# Fitting a helical minibinder to a Methylovorus DUF2171 protein

This site on a DUF2171 domain-containing protein from Methylovorus poses a problem of mixed chemistry. A binder must cover the hydrophobic residues L8, P9, M11 and P12 while accommodating polar H5 and N56, acidic D25, D55 and E58, and exposed loop backbone.

Target sequence: MSVSHAILPGMPVLSAQNTKVGTVDGLEGTNLIKLTKDEQGQHHYIPKDWVASTDNAEVKLSCDEKRAVSEWLTQPN

Starting binder, 90 residues: SYAIIISKIIIILLKITLNLYEIAVKNKASKKIKSFLQRILVKLLLALKKVAEGAKDDPELRKYLKREYERQTERVLNRVEELQEQQQNQ

The predicted pose of the binder on its target:
Amino acid sequence: MSVSHAILPGMPVLSAQNTKVGTVDGLEGTNLIKLTKDEQGQHHYIPKDWVASTDNAEVKLSCDEKRAVSEWLTQPN
Amino acid sequence: SYAIIISKIIIILLKITLNLYEIAVKNKASKKIKSFLQRILVKLLLALKKVAEGAKDDPELRKYLKREYERQTERVLNRVEELQEQQQNQ
Repeated sequence: MSVSHAILPGMPVLSAQNTKVGTVDGLEGTNLIKLTKDEQGQHHYIPKDWVASTDNAEVKLSCDEKRAVSEWLTQPN
Repeated sequence: SYAIIISKIIIILLKITLNLYEIAVKNKASKKIKSFLQRILVKLLLALKKVAEGAKDDPELRKYLKREYERQTERVLNRVEELQEQQQNQ
């Protein structure tokens, strides 16, 4: 693994099962990814540590969707 | 076929947008402008992916377009990361 790919705004965020968790809005600090607003206008934040791959202009997570939604943050920490 | 023509247009737009992003970085444009150009790059890459996926009736064409999508994704993402590193060194 020579170079990690950038995490860019607009990239879909997919669970390990390729279900859509959200869309990248940007980065928050050094360790969080900010997702675009959901249907309720709420931003959510996920750790970069959850990212398994960024190879296809997508942010692929190592966890399933239910776990991501149950553990994601509603504000930066 | 129309898929090849559309893919070539998208690749041209990727080149143009990537040049604009480079100019924005080198001229220290606002975060909003740089983020906007990044969003366009991502939309164009996803559009290219969609063109490749739409070629299901022609396996040879689908294979060619998928290879092209992968090549363009690697080129664009590597270049963006490279420019972000230059930005941090300014």

The binder met the site with helices 2 and 3, and all substitutions were made in the binder. Every structure and binding effect described here was computed, and none was measured experimentally.

## Helix 3 and the target's loops

Predicted binding dropped with T73H and E81A, both in helix 3. T73 had packed on target N56, whereas H73 covered D55 through A57 and hydrogen-bonded to the A57 backbone. A81 lost the glutamate's faint contact with target residues 3 to 6. Either substitution could have been responsible, and neither was kept.

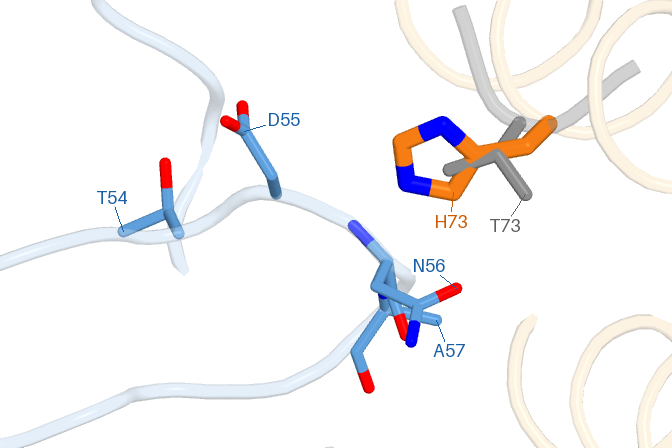
T73H beside target D55, N56 and A57, with the old side chain gray, the new one orange and target residues blue. Each close-up shows one of several predicted models, with close polar atoms joined by dashes; the text counts only contacts that most of the models share.

When K49Y in helix 2 was applied with E81Y, predicted binding went down sharply. No reliable pose emerged, so the tyrosines' contacts were unknown. Removing K49's salt bridge to target E58 was one plausible cause, and added bulk was another.

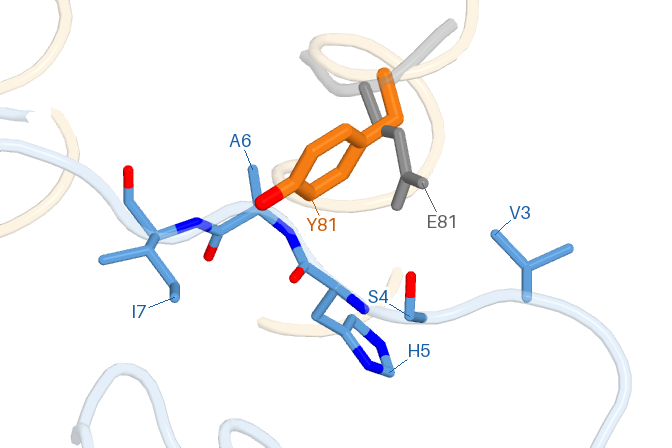
E81Y, laid onto the earlier pose, near target S4, H5 and A6.

Introducing E70K and Q84M into helix 3 raised predicted affinity greatly. E70 had made no steady contact, but K70 hydrogen-bonded to target N56, and its charge may have suited that acidic loop. M84 packed on target A6, which glutamine had only grazed. Binder E74 and E81 also gained contacts with target H5. This variant became the best design so far.

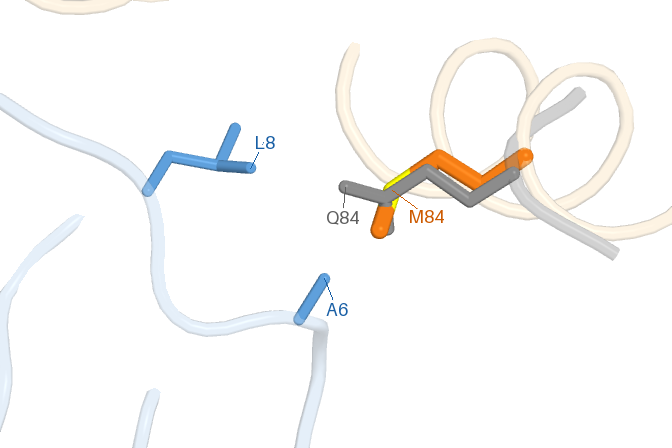
Q84M near target A6 and L8.

Modelled binding fell steeply with A3L in helix 1 and L77D in helix 3. Position 3 had no steady contact either way. L77 had packed on target H5 and M11, whereas D77 left M11 for H5 and A6, hydrogen-bonding to the A6 backbone. Binder T73 also lost its packing. A carboxylate in this partly hydrophobic spot was the likely cost.

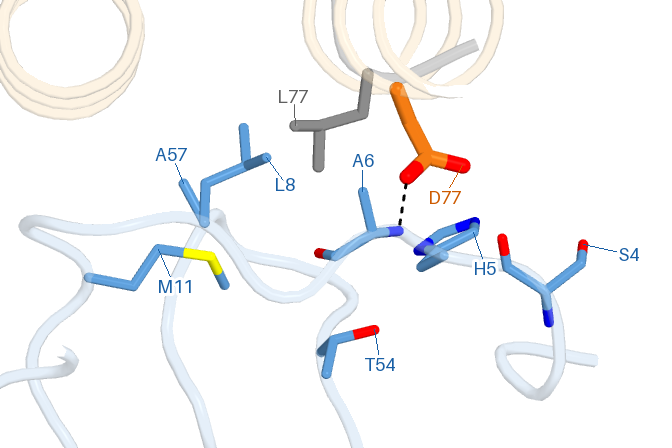
L77D among target H5, A6, L8 and M11.

## Contacts with target D25 and N56

With R39K in helix 2 and K70Y applied, predicted binding went down. K39 still packed on target P9 but lost arginine's salt bridge to D25. Y70 rested against target N56 without lysine's hydrogen bond. Two polar contacts thus disappeared together, leaving their separate costs unclear.

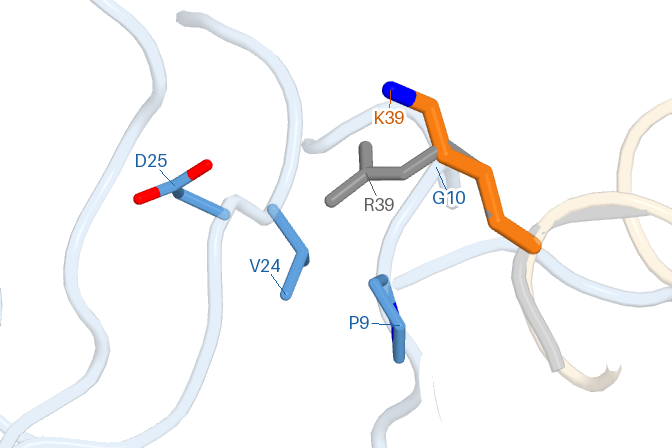
R39K near target P9 and D25.

Introducing R39K with Y69E in helix 3 kept predicted affinity about level. The salt bridge to target D25 disappeared again, and E69 only brushed target N56, where tyrosine had packed and bonded to the backbone. Binder K49 picked up a bond to that backbone, perhaps compensating. This made K70Y the likelier cause of the previous drop. The best design so far stayed unchanged.

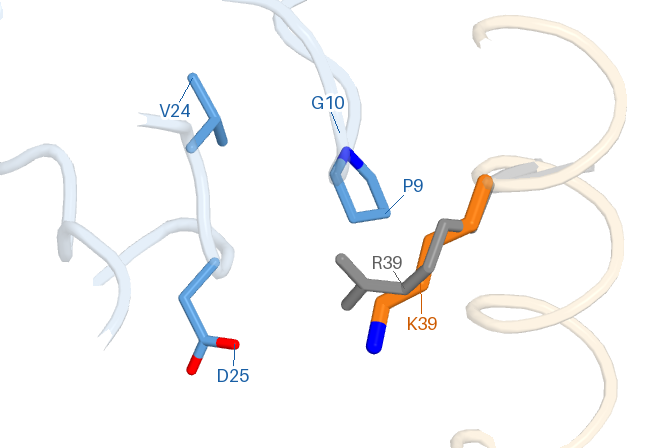
R39K beside target P9, G10, V24 and D25.

## The hydrophobic middle

Predicted binding dropped heavily given L45F and L46V in helix 2. F45 packed on target A57 as leucine had, but the shorter V46 no longer reached target P12. Binder T73 and E74 lost contacts too, suggesting that the changed side-chain sizes had disturbed the fit of both helices.

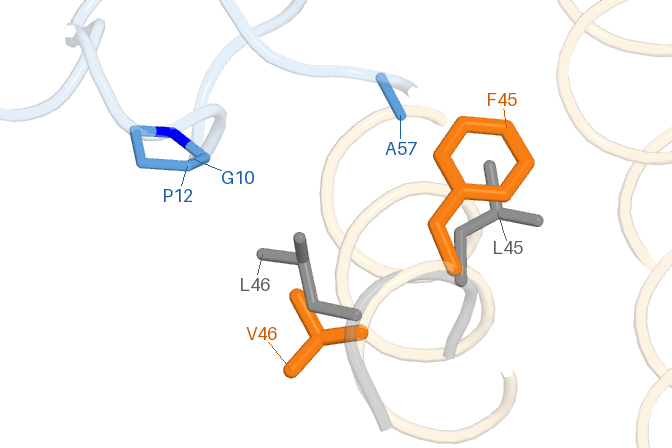
L45F and L46V near target G10, P12 and A57.

When Y69Q and L77S were applied, computed binding stayed roughly flat, and the pair was not kept. Q69 hydrogen-bonded to target N56 in place of tyrosine's contacts. S77 gave up target M11 but retained H5 and bonded to the A6 backbone. Aspartate had made similar contacts, so its charge, more than the missing leucine, may have explained that earlier loss.

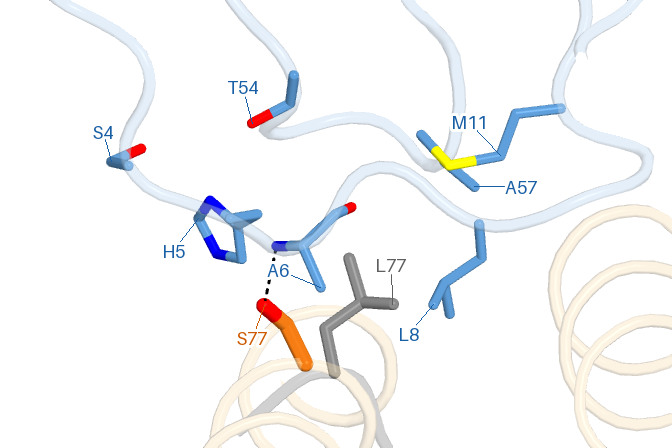
L77S among target H5, A6, L8 and M11.

Introducing V42N and K49H into helix 2 lowered predicted affinity greatly. The variant could not be placed on the target with confidence. V42 had packed on target L8, G10 and M11, a poor environment for a polar amide, and a mostly neutral histidine would hardly replace K49's salt bridge to target E58.

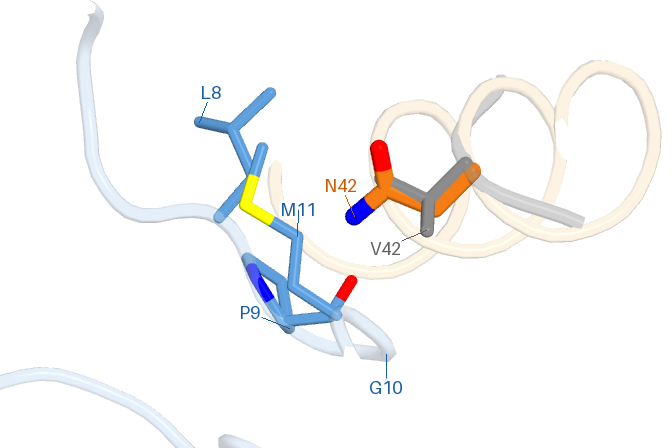
V42N, laid onto the earlier pose, near target L8, G10 and M11.

## The H5 loop and its surroundings

Modelled binding fell sharply with E74P and E81L in helix 3. The resulting pose was too uncertain to interpret. Both glutamates had hydrogen-bonded to target H5, and E81 also to the A6 backbone. Neither new side chain could form such bonds, and proline may have distorted the helix.

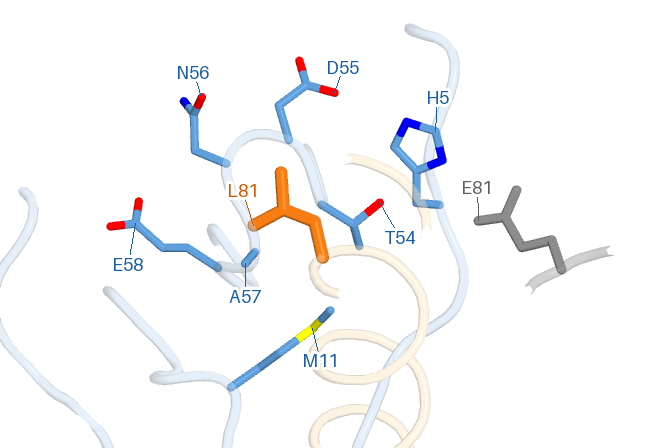
E81L, laid onto the earlier pose, with target H5, M11 and T54 through E58.

With S35R in helix 2 and M84Q applied, predicted binding stayed about flat. S35 had only grazed target P9, while R35 formed a salt bridge and a backbone hydrogen bond with D25. Q84 gave up methionine's packing on target A6, and binder E74 lost H5. Gains and losses may have cancelled, and neither substitution was carried forward.

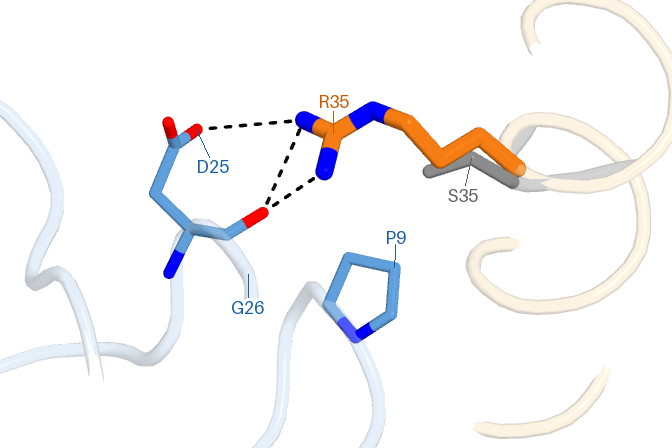
S35R near target P9, D25 and G26.

Introducing K70L and L77Y cut predicted affinity severely. L70 lost the hydrogen bond to target N56. Y77 traded target H5 and M11 for packing on L8 and T54 and backbone bonds to T54 and A57. Binder E74, E81 and M84 all lost contacts with the H5 loop, suggesting that the bulky ring had displaced helix 3.

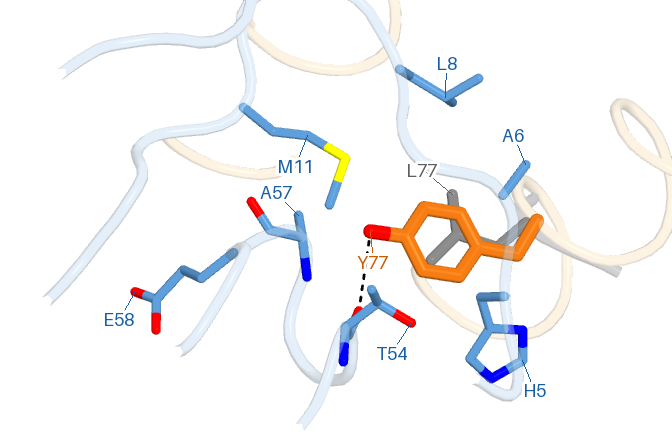
L77Y among target H5, L8, M11, T54 and A57.

## Around the N56 loop

Predicted binding rose given T73H and L77M. H73 added packing on target D55 and a bond to the A57 backbone to threonine's contacts with N56 and A57. Flexible M77 kept leucine's target partners, H5 and M11, and added A6 and L8. Binder K49 and Y69 also gained bonds to N56. This became the best design so far, and hinted that E81A had caused the first variant's drop, although the backgrounds differed.

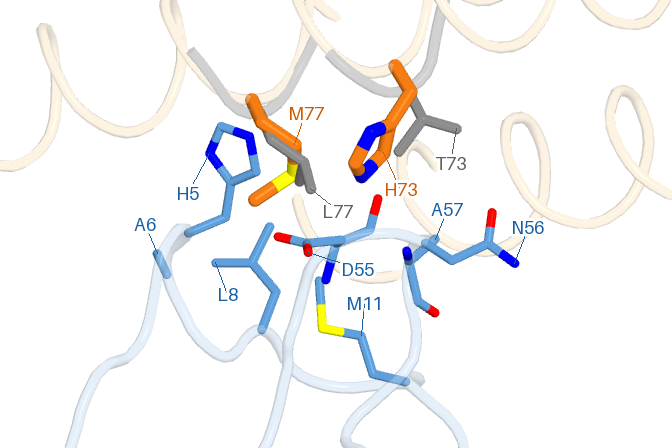
T73H and L77M with target H5, A6, L8, M11 and D55 through A57.

When Y69F and Q86I were applied in helix 3, predicted binding went up. F69 still packed on target N56 but lost tyrosine's hydrogen bonds, while binder L45 regained packing on target A57, lost in the previous step. Position 86 had no steady contact before or after. The contacts did not clearly explain the gain, but this variant became the best design so far.

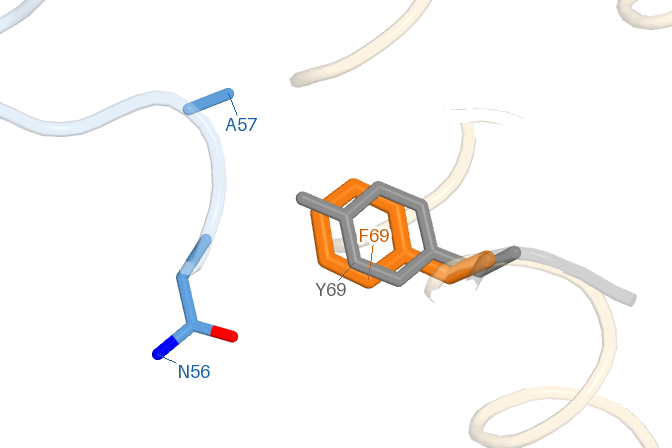
Y69F beside target N56 and A57.

## The P9 and D25 edge

Introducing S35H and R39K left predicted affinity about the same. K39 kept target P9 but lost both arginine's salt bridge and its backbone bond to D25. H35 packed on P9, which serine had barely reached, and bonded to the D25 backbone, possibly making up the difference. The pair was not kept.

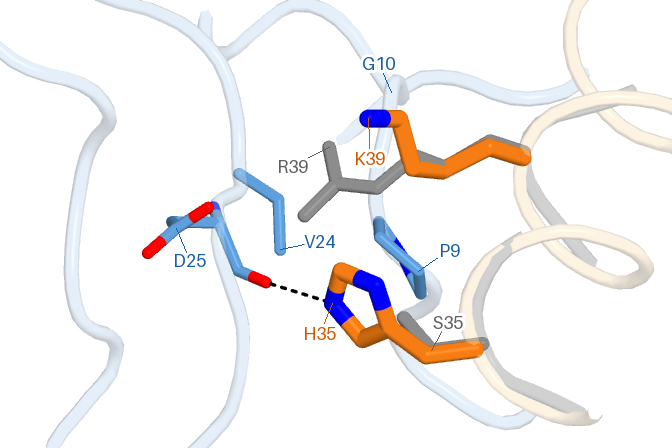
S35H and R39K near target P9 and D25.

Computed binding stayed about level with R39Y and M84Y, which were also set aside. Y39 packed on target P9 and G10 without bonding to D25, and Y84 packed on target H5 instead of A6. Binder H73 and E74 each lost a hydrogen bond, while K70 gained one to target N56. Both substituted positions appeared to accept a ring.

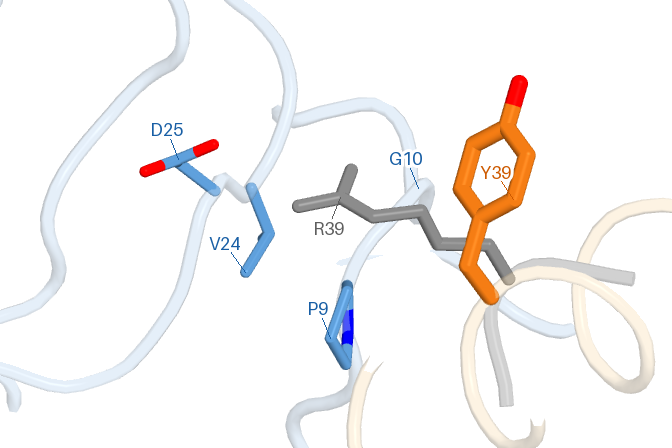
R39Y near target P9, G10 and D25.

## The assembled interface

The best design overall carried Y69F, E70K, T73H, L77M, Q84M and Q86I, all in helix 3. It was predicted to bind far better than the start, with a confidently modelled interface.

Final binder: SYAIIISKIIIILLKITLNLYEIAVKNKASKKIKSFLQRILVKLLLALKKVAEGAKDDPELRKYLKREFKRQHERVMNRVEELMEIQQNQ

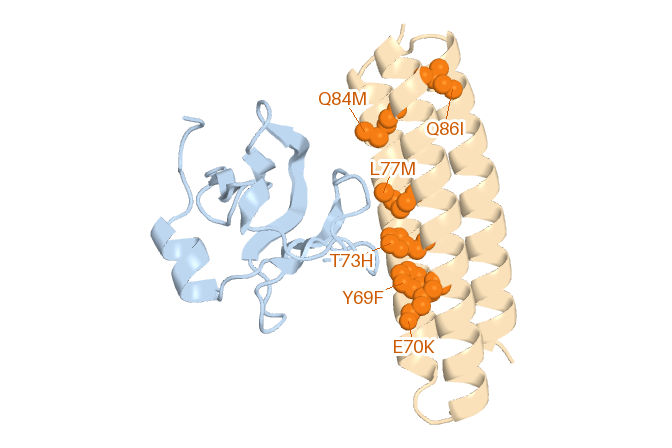
The final complex, with the target pale blue, the binder pale orange and the changed side chains as orange spheres.

Substitutions came in pairs, so individual preferences remained inferences. On helix 2, the predictions favored keeping aliphatic V42, L45 and L46 against target L8, G10, M11, P12 and A57, with positively charged K49 facing E58. Position 39 always packed on target P9, but its salt bridge to D25 appeared negotiable.

On helix 3, they favored phenylalanine at 69 against target N56, histidine at 73 along D55 through A57, and flexible, hydrophobic methionine at 77 across H5, A6, L8 and M11. Glutamates at 74 and 81 bonded to target H5, while V80 and M84 covered L8 and A6. Lysine was preferred at 70, although it made no steady contact in the final model.

The predictions argued against aspartate or tyrosine at 77, a polar residue at 42, resizing 45 and 46 together, and proline within helix 3. Every variant that replaced K49, K70 or E81 was also predicted to bind less well.